Changing a minibinder against ribonuclease VapC

Target, ribonuclease VapC from an Acidobacteriota bacterium: MSSDLTDTNILVYAHRADSVWHSKADQALAEAAEGASLWAIPWPCLHEFVAIVTHSRIYKPPTPIYDALIQIKYWLESPTVALLTEGEGFFGIWDDVLRKSAVTGGSVHDARIAVLCIYHGVTKLLSADRDFSRFPQLRTENPLLK

Starting binder: SLREMLRVLFKSDADLMESLKHLKKYMGDKFTEDFAFLFEEHFMKFMLDEDSDDEELEAIIDELEEFKNQ

The two are predicted to dock like this:
Amino acid sequence: MSSDLTDTNILVYAHRADSVWHSKADQALAEAAEGASLWAIPWPCLHEFVAIVTHSRIYKPPTPIYDALIQIKYWLESPTVALLTEGEGFFGIWDDVLRKSAVTGGSVHDARIAVLCIYHGVTKLLSADRDFSRFPQLRTENPLLK
Amino acid sequence: SLREMLRVLFKSDADLMESLKHLKKYMGDKFTEDFAFLFEEHFMKFMLDEDSDDEELEAIIDELEEFKNQ
Repeated sequence: MSSDLTDTNILVYAHRADSVWHSKADQALAEAAEGASLWAIPWPCLHEFVAIVTHSRIYKPPTPIYDALIQIKYWLESPTVALLTEGEGFFGIWDDVLRKSAVTGGSVHDARIAVLCIYHGVTKLLSADRDFSRFPQLRTENPLLK
Repeated sequence: SLREMLRVLFKSDADLMESLKHLKKYMGDKFTEDFAFLFEEHFMKFMLDEDSDDEELEAIIDELEEFKNQ
């Protein structure tokens, strides 16, 4: 599988034109969407996206909730995007990954994203902020620092 | 000092973009893209956690200051 998975911060920066990373994030999503392969968004990253862009202490003005949802609908209308969710058989992979990575506390959320990648056969993660070194099955790339 | 600037930014009503502008002005050449990225990650996480306290903030500030000194 050569699909690129997109982390929350890439989505946030592509959405917020006032971000200094906006152009690079927008280009990264465009390149993922225009490639020969599917691109993917983990469902938990959409949830986190909404929480961040609607937060008045993070962005002024914050994105109205309806505009955040419209942005998501736009991404999901792409013919090449896949929305990654847990499903049948997820528990077995999740159990194995958590035991091998020995994550605790807040790092369990990063494990959830890693397991979603493994469950769906995605091996490359475009991530701005997450430390995925504990999950050797994944290759992490930060497209914003190039 | 950088610690005092960071405390003010996290505790004030400044948003992410305003905070980055203040940091860039204060730090000059020490304000790298890598530093900015680390600050943004911590800022977002701190604001999303309504139970964040001063102990958590000081830990964040320690990490940011350590990164700058690399």

All structures and binding effects here are computed predictions; none has been measured.

1. Do the binder changes p.Glu41Lys and p.Leu48Trp reduce its hold on the target? Prediction: yes, the hold is weaker than that of the parent, meaning the best design so far, which stays in place. On binder helix 3, Lys41 turns a like-charge pairing with target Asp129 into a salt bridge. Trp48 keeps target Ala51 but trades Ile52, His55 and Ile58 for His47 and Glu48. Its bulk may cost more than the salt bridge gains.

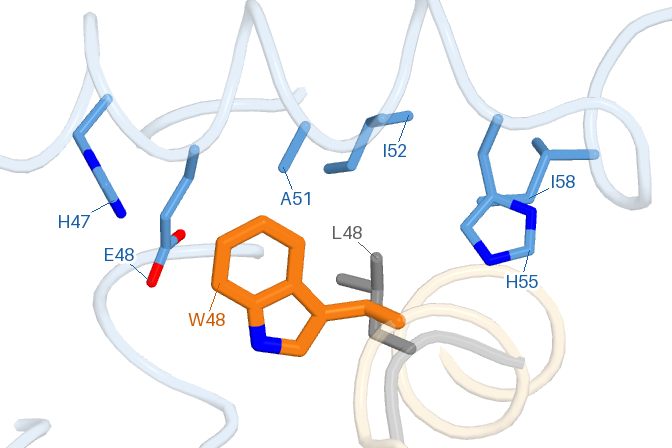
Binder change p.Leu48Trp near target Ala51, Ile52, His55 and Ile58, with the old side chain gray, the new one orange and target residues blue. Throughout, dashed lines are the polar contacts of just the one model drawn; the text goes by what most predictions agree on, which may be fewer bonds.

2. Do p.Leu16Ala and p.Glu40Ile reduce binding? Prediction: no, binding holds about level, and the parent stays. Ala16, on binder helix 2, loses target Tyr59 but keeps its contact and backbone hydrogen bond with Ile58. On helix 3, Ile40 cannot make the glutamate's hydrogen bonds to target Tyr13 and Trp21, and rests against Trp21 instead. New contacts from binder Met17 to target Val20 and binder Leu20 to target Trp21 may compensate.

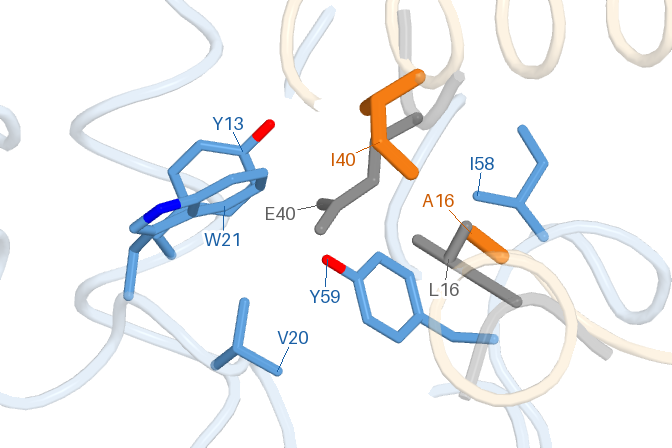
Binder changes p.Leu16Ala and p.Glu40Ile with target Tyr13, Trp21, Ile58 and Tyr59.

3. Are p.Asp13Glu and p.Met47Leu deleterious to binding? Prediction: yes, severely, and both are dropped. Binder loop residue 13 keeps its backbone hydrogen bond to target Lys60. Leu47, on helix 3, still meets target Arg57 and Ile58 but loses the backbone hydrogen bond to His55. Binder Phe10 and Phe43 also lose their contacts with this target loop, suggesting that branched leucine seats there less well than flexible methionine.

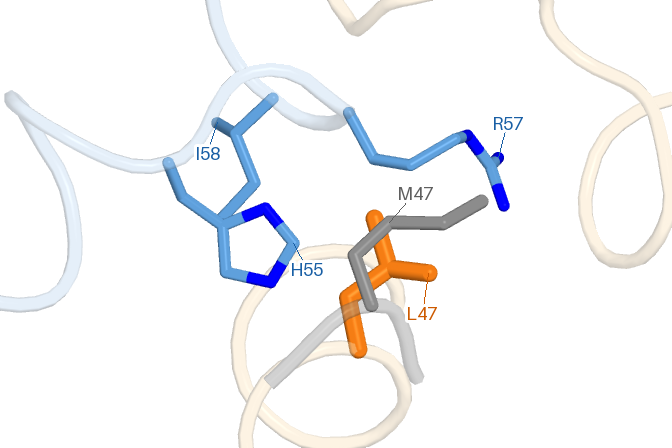
Binder change p.Met47Leu with target His55, Arg57 and Ile58.

4. Tighter or looser binding after p.Glu41Leu and p.Phe43Leu? Prediction: much looser, so the parent stays. In its helix 3, Glu41 lies beside target Asp129 and Phe43 against target Arg57 and Ile58. The mutant cannot be placed reliably, leaving its contacts unknown. A greasy side chain beside a charge could be costly, as could the loss of an aromatic ring.

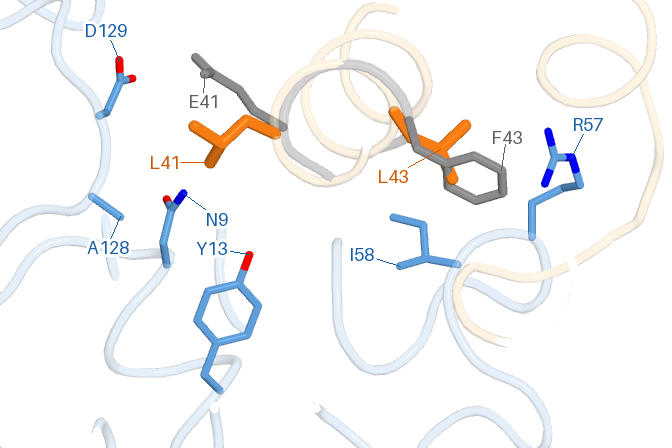
Binder changes p.Glu41Leu and p.Phe43Leu with target Arg57, Ile58 and Asp129.

5. Do p.Phe37Ile and p.Glu41Asp leave the target bound more firmly than the parent does? Prediction: yes, more firmly, and this mutant becomes the parent. On binder helix 3, Ile37 gives up target Tyr13 but keeps Trp21, Ala128, Leu144 and Leu145, a nonpolar patch that may suit a compact branched side chain. The shorter Asp41 gains a hydrogen bond to target Asn9, though it remains near Asp129. Either change could be responsible, and the gain comes despite binder Leu48 losing target His55 and Ile58.

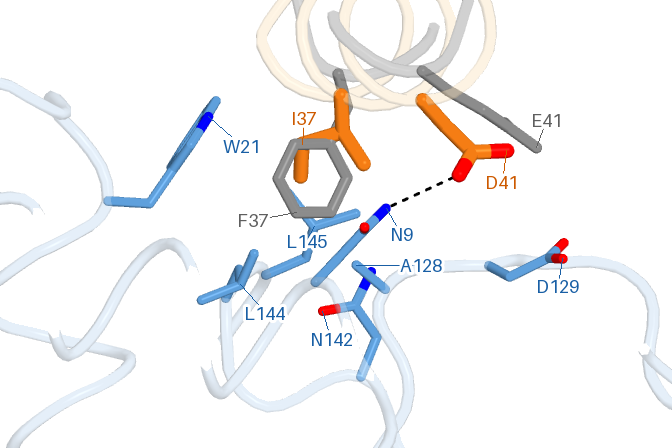
Binder changes p.Phe37Ile and p.Glu41Asp with target Asn9, Trp21, Ala128, Asp129, Leu144 and Leu145.

6. Do p.Ala14Leu and p.Ile37Phe loosen the binder's grip? Prediction: yes, the grip slackens, and neither is kept. Binder loop residue 14 retains its backbone hydrogen bond to target Arg57. Phe37 reaches target Tyr13 again but loses Leu145, while binder Glu40 no longer lies snugly against Tyr13. The ring may crowd its neighbour, although Leu14 could share the blame.

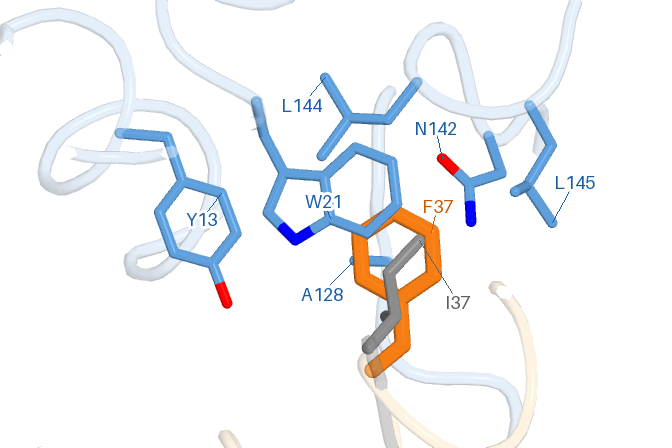
Binder change p.Ile37Phe with target Tyr13, Trp21, Ala128, Leu144 and Leu145.

7. Do p.Leu16Tyr and p.Ile37Met reduce binding? Prediction: yes, sharply, and the parent stays. Binder Tyr16 keeps the backbone hydrogen bond to target Ile58, but its side chain now rests only on Tyr59. Binder Met37 holds target Trp21, Leu144 and Leu145 while losing Ala128. Both remain largely nonpolar, so shape is a plausible problem at either site.

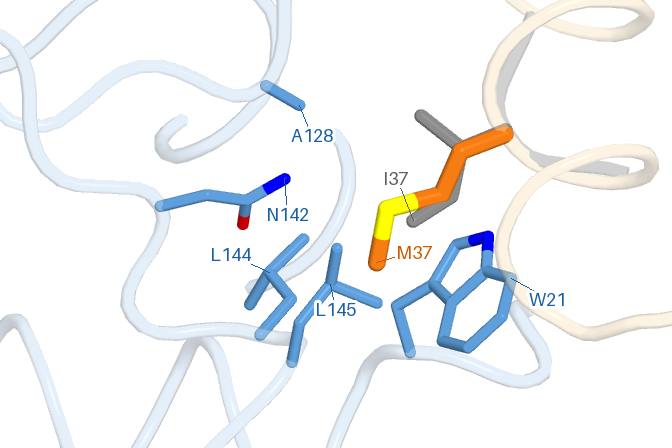
Binder change p.Ile37Met with target Trp21, Ala128, Leu144 and Leu145.

8. Are p.Leu16Lys and p.Ile37Val deleterious to binding? Prediction: yes, highly, and both are discarded. No dependable bound arrangement emerges, so only the parent's contacts can guide us. Binder Lys16 brings a charge where leucine meets target Ile58 and Tyr59, close to positive Lys60. Binder Val37, a carbon smaller than isoleucine, might underfill the patch around target Trp21.

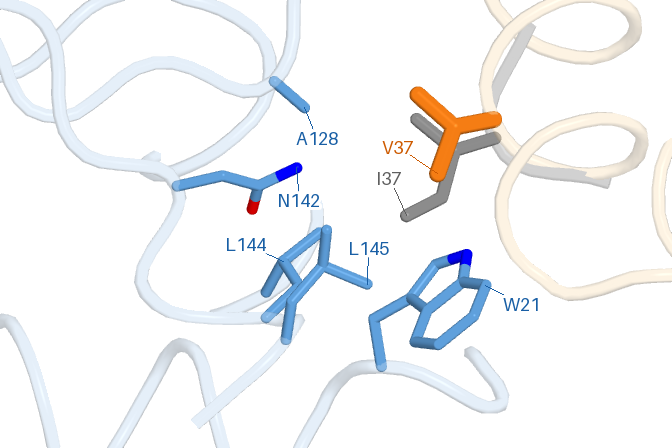
Binder change p.Ile37Val with target Trp21, Ala128, Leu144 and Leu145.

9. Tighter or looser binding after p.Asp13Ala and p.Ala36Met? Prediction: neither, really, so the parent is retained. Binder Ala13 still hydrogen-bonds to target Lys60 through its backbone, which needs no particular side chain. On helix 3, Met36 leans on target Trp21, which alanine only grazes. The added contact brings no evident net benefit.

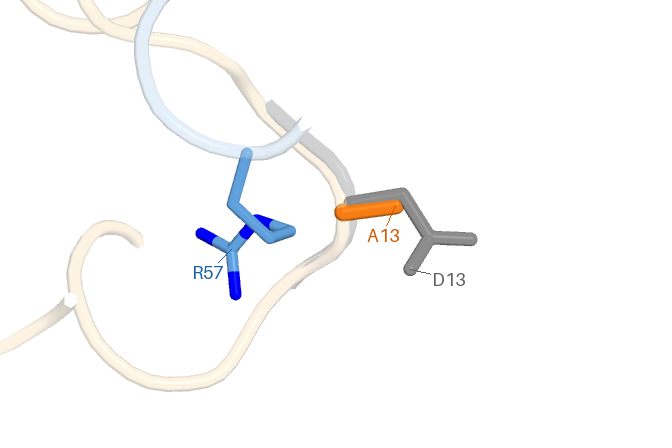
Binder change p.Asp13Ala near target Arg57.

10. Is the target bound more firmly with p.Met44Thr and p.Phe67Ile than with the parent? Prediction: no, far less firmly, and neither is kept. Met44, on binder helix 3, spans target Tyr13, Ile52 and Ile58; short, polar threonine reaches only Ile52. On helix 4, Ile67 loses the phenylalanine's contact with target Arg130. Binder Ile37 also slips from target Ala128 and Leu144, and binder Asp41 from target Asn9, suggesting that the disturbance spreads along helix 3.

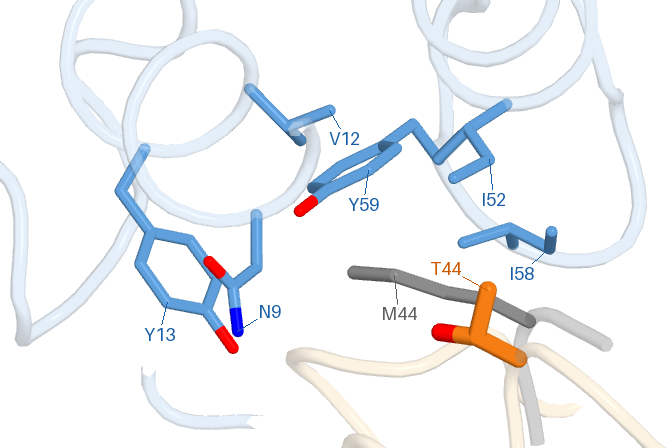
Binder change p.Met44Thr with target Tyr13, Ile52 and Ile58.

11. Do p.Phe10Val and p.Ile37Ser reduce the hold on the target? Prediction: yes, the hold is reduced, and the parent stays. On binder helix 1, Val10 makes a backbone hydrogen bond to target Arg57, which the parent's Phe10 only brushes. Binder Ser37 loses target Ala128, Leu144 and Leu145 and scarcely reaches Trp21. A small hydroxyl side chain probably leaves this nonpolar patch uncovered.

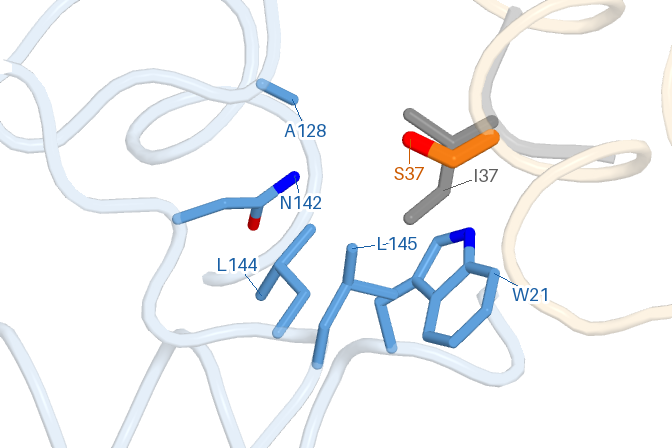
Binder change p.Ile37Ser with target Trp21, Ala128, Leu144 and Leu145.

12. Do p.Asp15Ser and p.Ala36Val reduce binding? Prediction: no, binding is about the same, and the parent continues. In the binder loop, Ser15 stays against target Lys60 but loses the hydrogen bond to its backbone. A new salt bridge from binder Glu18 to that lysine may offset the loss. Binder Val36 adds contact with target Trp21, like methionine before it, without an overall gain.

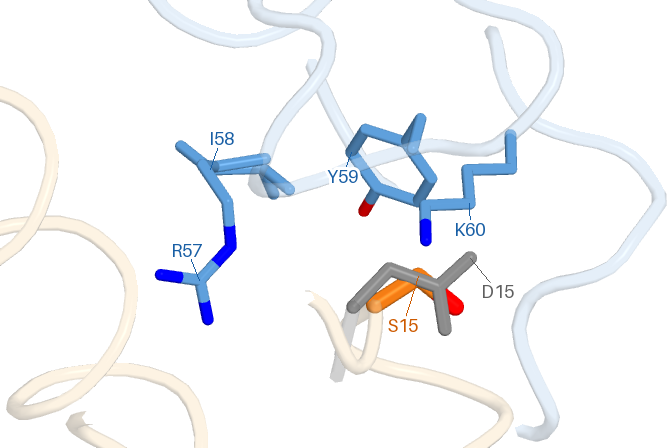
Binder change p.Asp15Ser beside target Arg57, Ile58, Tyr59 and Lys60.

13. Are p.Phe10His and p.Asp34Trp deleterious to binding? Prediction: yes, strongly, and both are dropped. In the parent, Phe10 makes only glancing contact with target Arg57, as does helix 3 residue Asp34 with target Leu145. The mutant's position on the target is uncertain, and such light contacts do not explain the result. A more polar residue 10 might unsettle the binder's own fold.

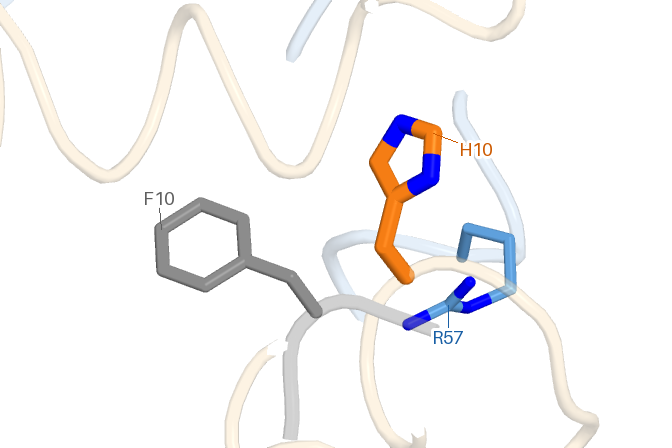
Binder change p.Phe10His near target Arg57, with the mutant laid onto the parent's pose.

14. Tighter or looser binding after p.Asp15Phe and p.Glu18Asp? Prediction: far looser, so the parent stays. Binder Phe15 spreads across target Ser56, Arg57 and Lys60 but cannot hydrogen-bond to the Lys60 backbone. The shorter Asp18, on helix 2, loses a faint contact with that lysine, and binder Asp13 loses its backbone bond to it. Serine at 15 is tolerated, so the ring's bulk or the shortening of residue 18 may matter more than the missing aspartate.

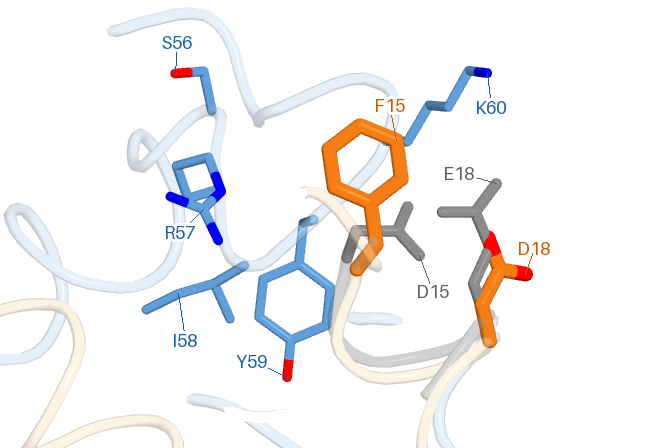
Binder changes p.Asp15Phe and p.Glu18Asp with target Ser56, Arg57 and Lys60.

15. Do p.Phe10His and p.Phe43Arg give a firmer hold than the parent has? Prediction: no, a much weaker one, and neither is kept. Binder His10 makes a backbone hydrogen bond to target Arg57, while binder Ala14 loses its own. Binder Arg43 exchanges nonpolar contact with target Ile58 for a hydrogen bond to the Arg57 backbone. That may be a poor trade beside another positive charge, but His10 appears in an earlier failing mutant too.

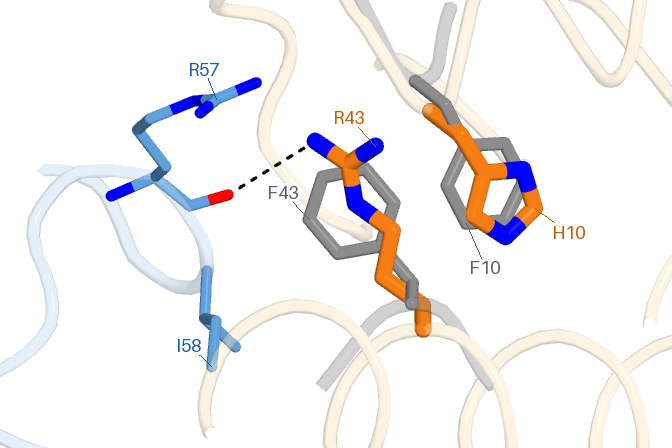
Binder changes p.Phe43Arg and p.Phe10His with target Arg57 and Ile58.

16. Do p.Glu33Asp and p.Leu48Val reduce the binder's hold? Prediction: no, the hold becomes firmer, and this mutant is the new parent. Both changes shorten side chains on binder helix 3. Asp33 still lies against target Trp21, and Val48 against target Ala51 and Ile52, so the contacts do not explain the gain. A smaller residue 48 may fit more easily, consistent with the tryptophan mutant, but Asp33 could equally contribute.

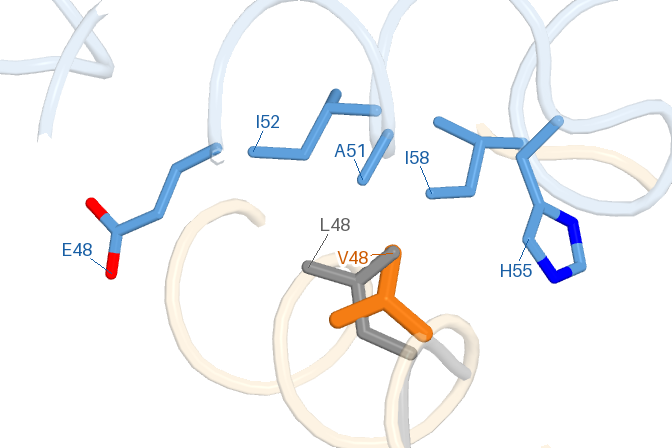
Binder change p.Leu48Val with target Ala51, Ile52, His55 and Ile58.

17. Do p.Phe10Gln and p.Ile37Asn reduce binding? Prediction: yes, greatly, and the parent stays. Binder residue 10 loses the backbone hydrogen bond it makes to target Arg57 in this parent, as does binder Ala14. Binder Asn37 keeps target Trp21 and gains a hydrogen bond to Asn142, but abandons Ala128, Leu144 and Leu145. The polar bond probably cannot replace that nonpolar cover.

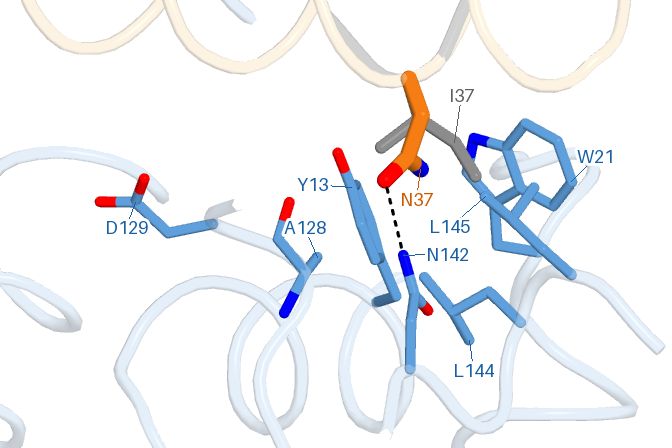
Binder change p.Ile37Asn with target Trp21, Ala128, Asn142, Leu144 and Leu145.

The best design overall is mutant 16, which carries p.Glu33Asp, p.Phe37Ile, p.Glu41Asp and p.Leu48Val. It has a confidently modelled interface and is predicted to bind better than the starting design.

Final binder: SLREMLRVLFKSDADLMESLKHLKKYMGDKFTDDFAILFEDHFMKFMVDEDSDDEELEAIIDELEEFKNQ

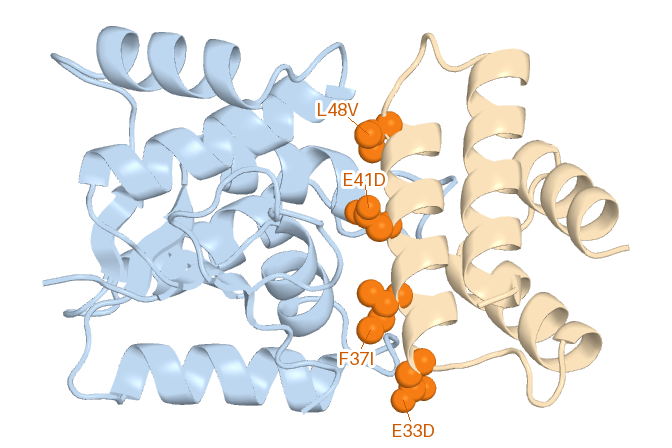
The final complex, with the target pale blue, the binder pale orange and the side chains that differ from the start as orange spheres.

What does this target want? Because changes come in pairs, preferences at single positions remain inferences. The predictions favor a binder whose helix 3 offers well-fitted nonpolar side chains: isoleucine at 37 for target Trp21, Ala128, Leu144 and Leu145; methionine at 44 for target Tyr13, Ile52 and Ile58; phenylalanine at 43 and methionine at 47 against the target loop around Ile58; and compact valine at 48 for target Ala51 and Ile52. Among them, binder Asp41 hydrogen-bonds to target Asn9, and Asp33 rests against target Trp21. Binder Glu40 bonds to target Tyr13 and Trp21 but appears replaceable.

Binder residues 10 to 16 hold target Arg57, Ile58 and Lys60 largely through backbone hydrogen bonds. The predictions favor keeping Phe10, a small polar residue at 15 and a modest nonpolar one at 16, while positions 13 and 36 allow some latitude. They disfavor polar replacements at 10, 37, 43 and 44, bulky rings at 15, 16 and 48, and giving up a good nonpolar fit for a new hydrogen bond or salt bridge.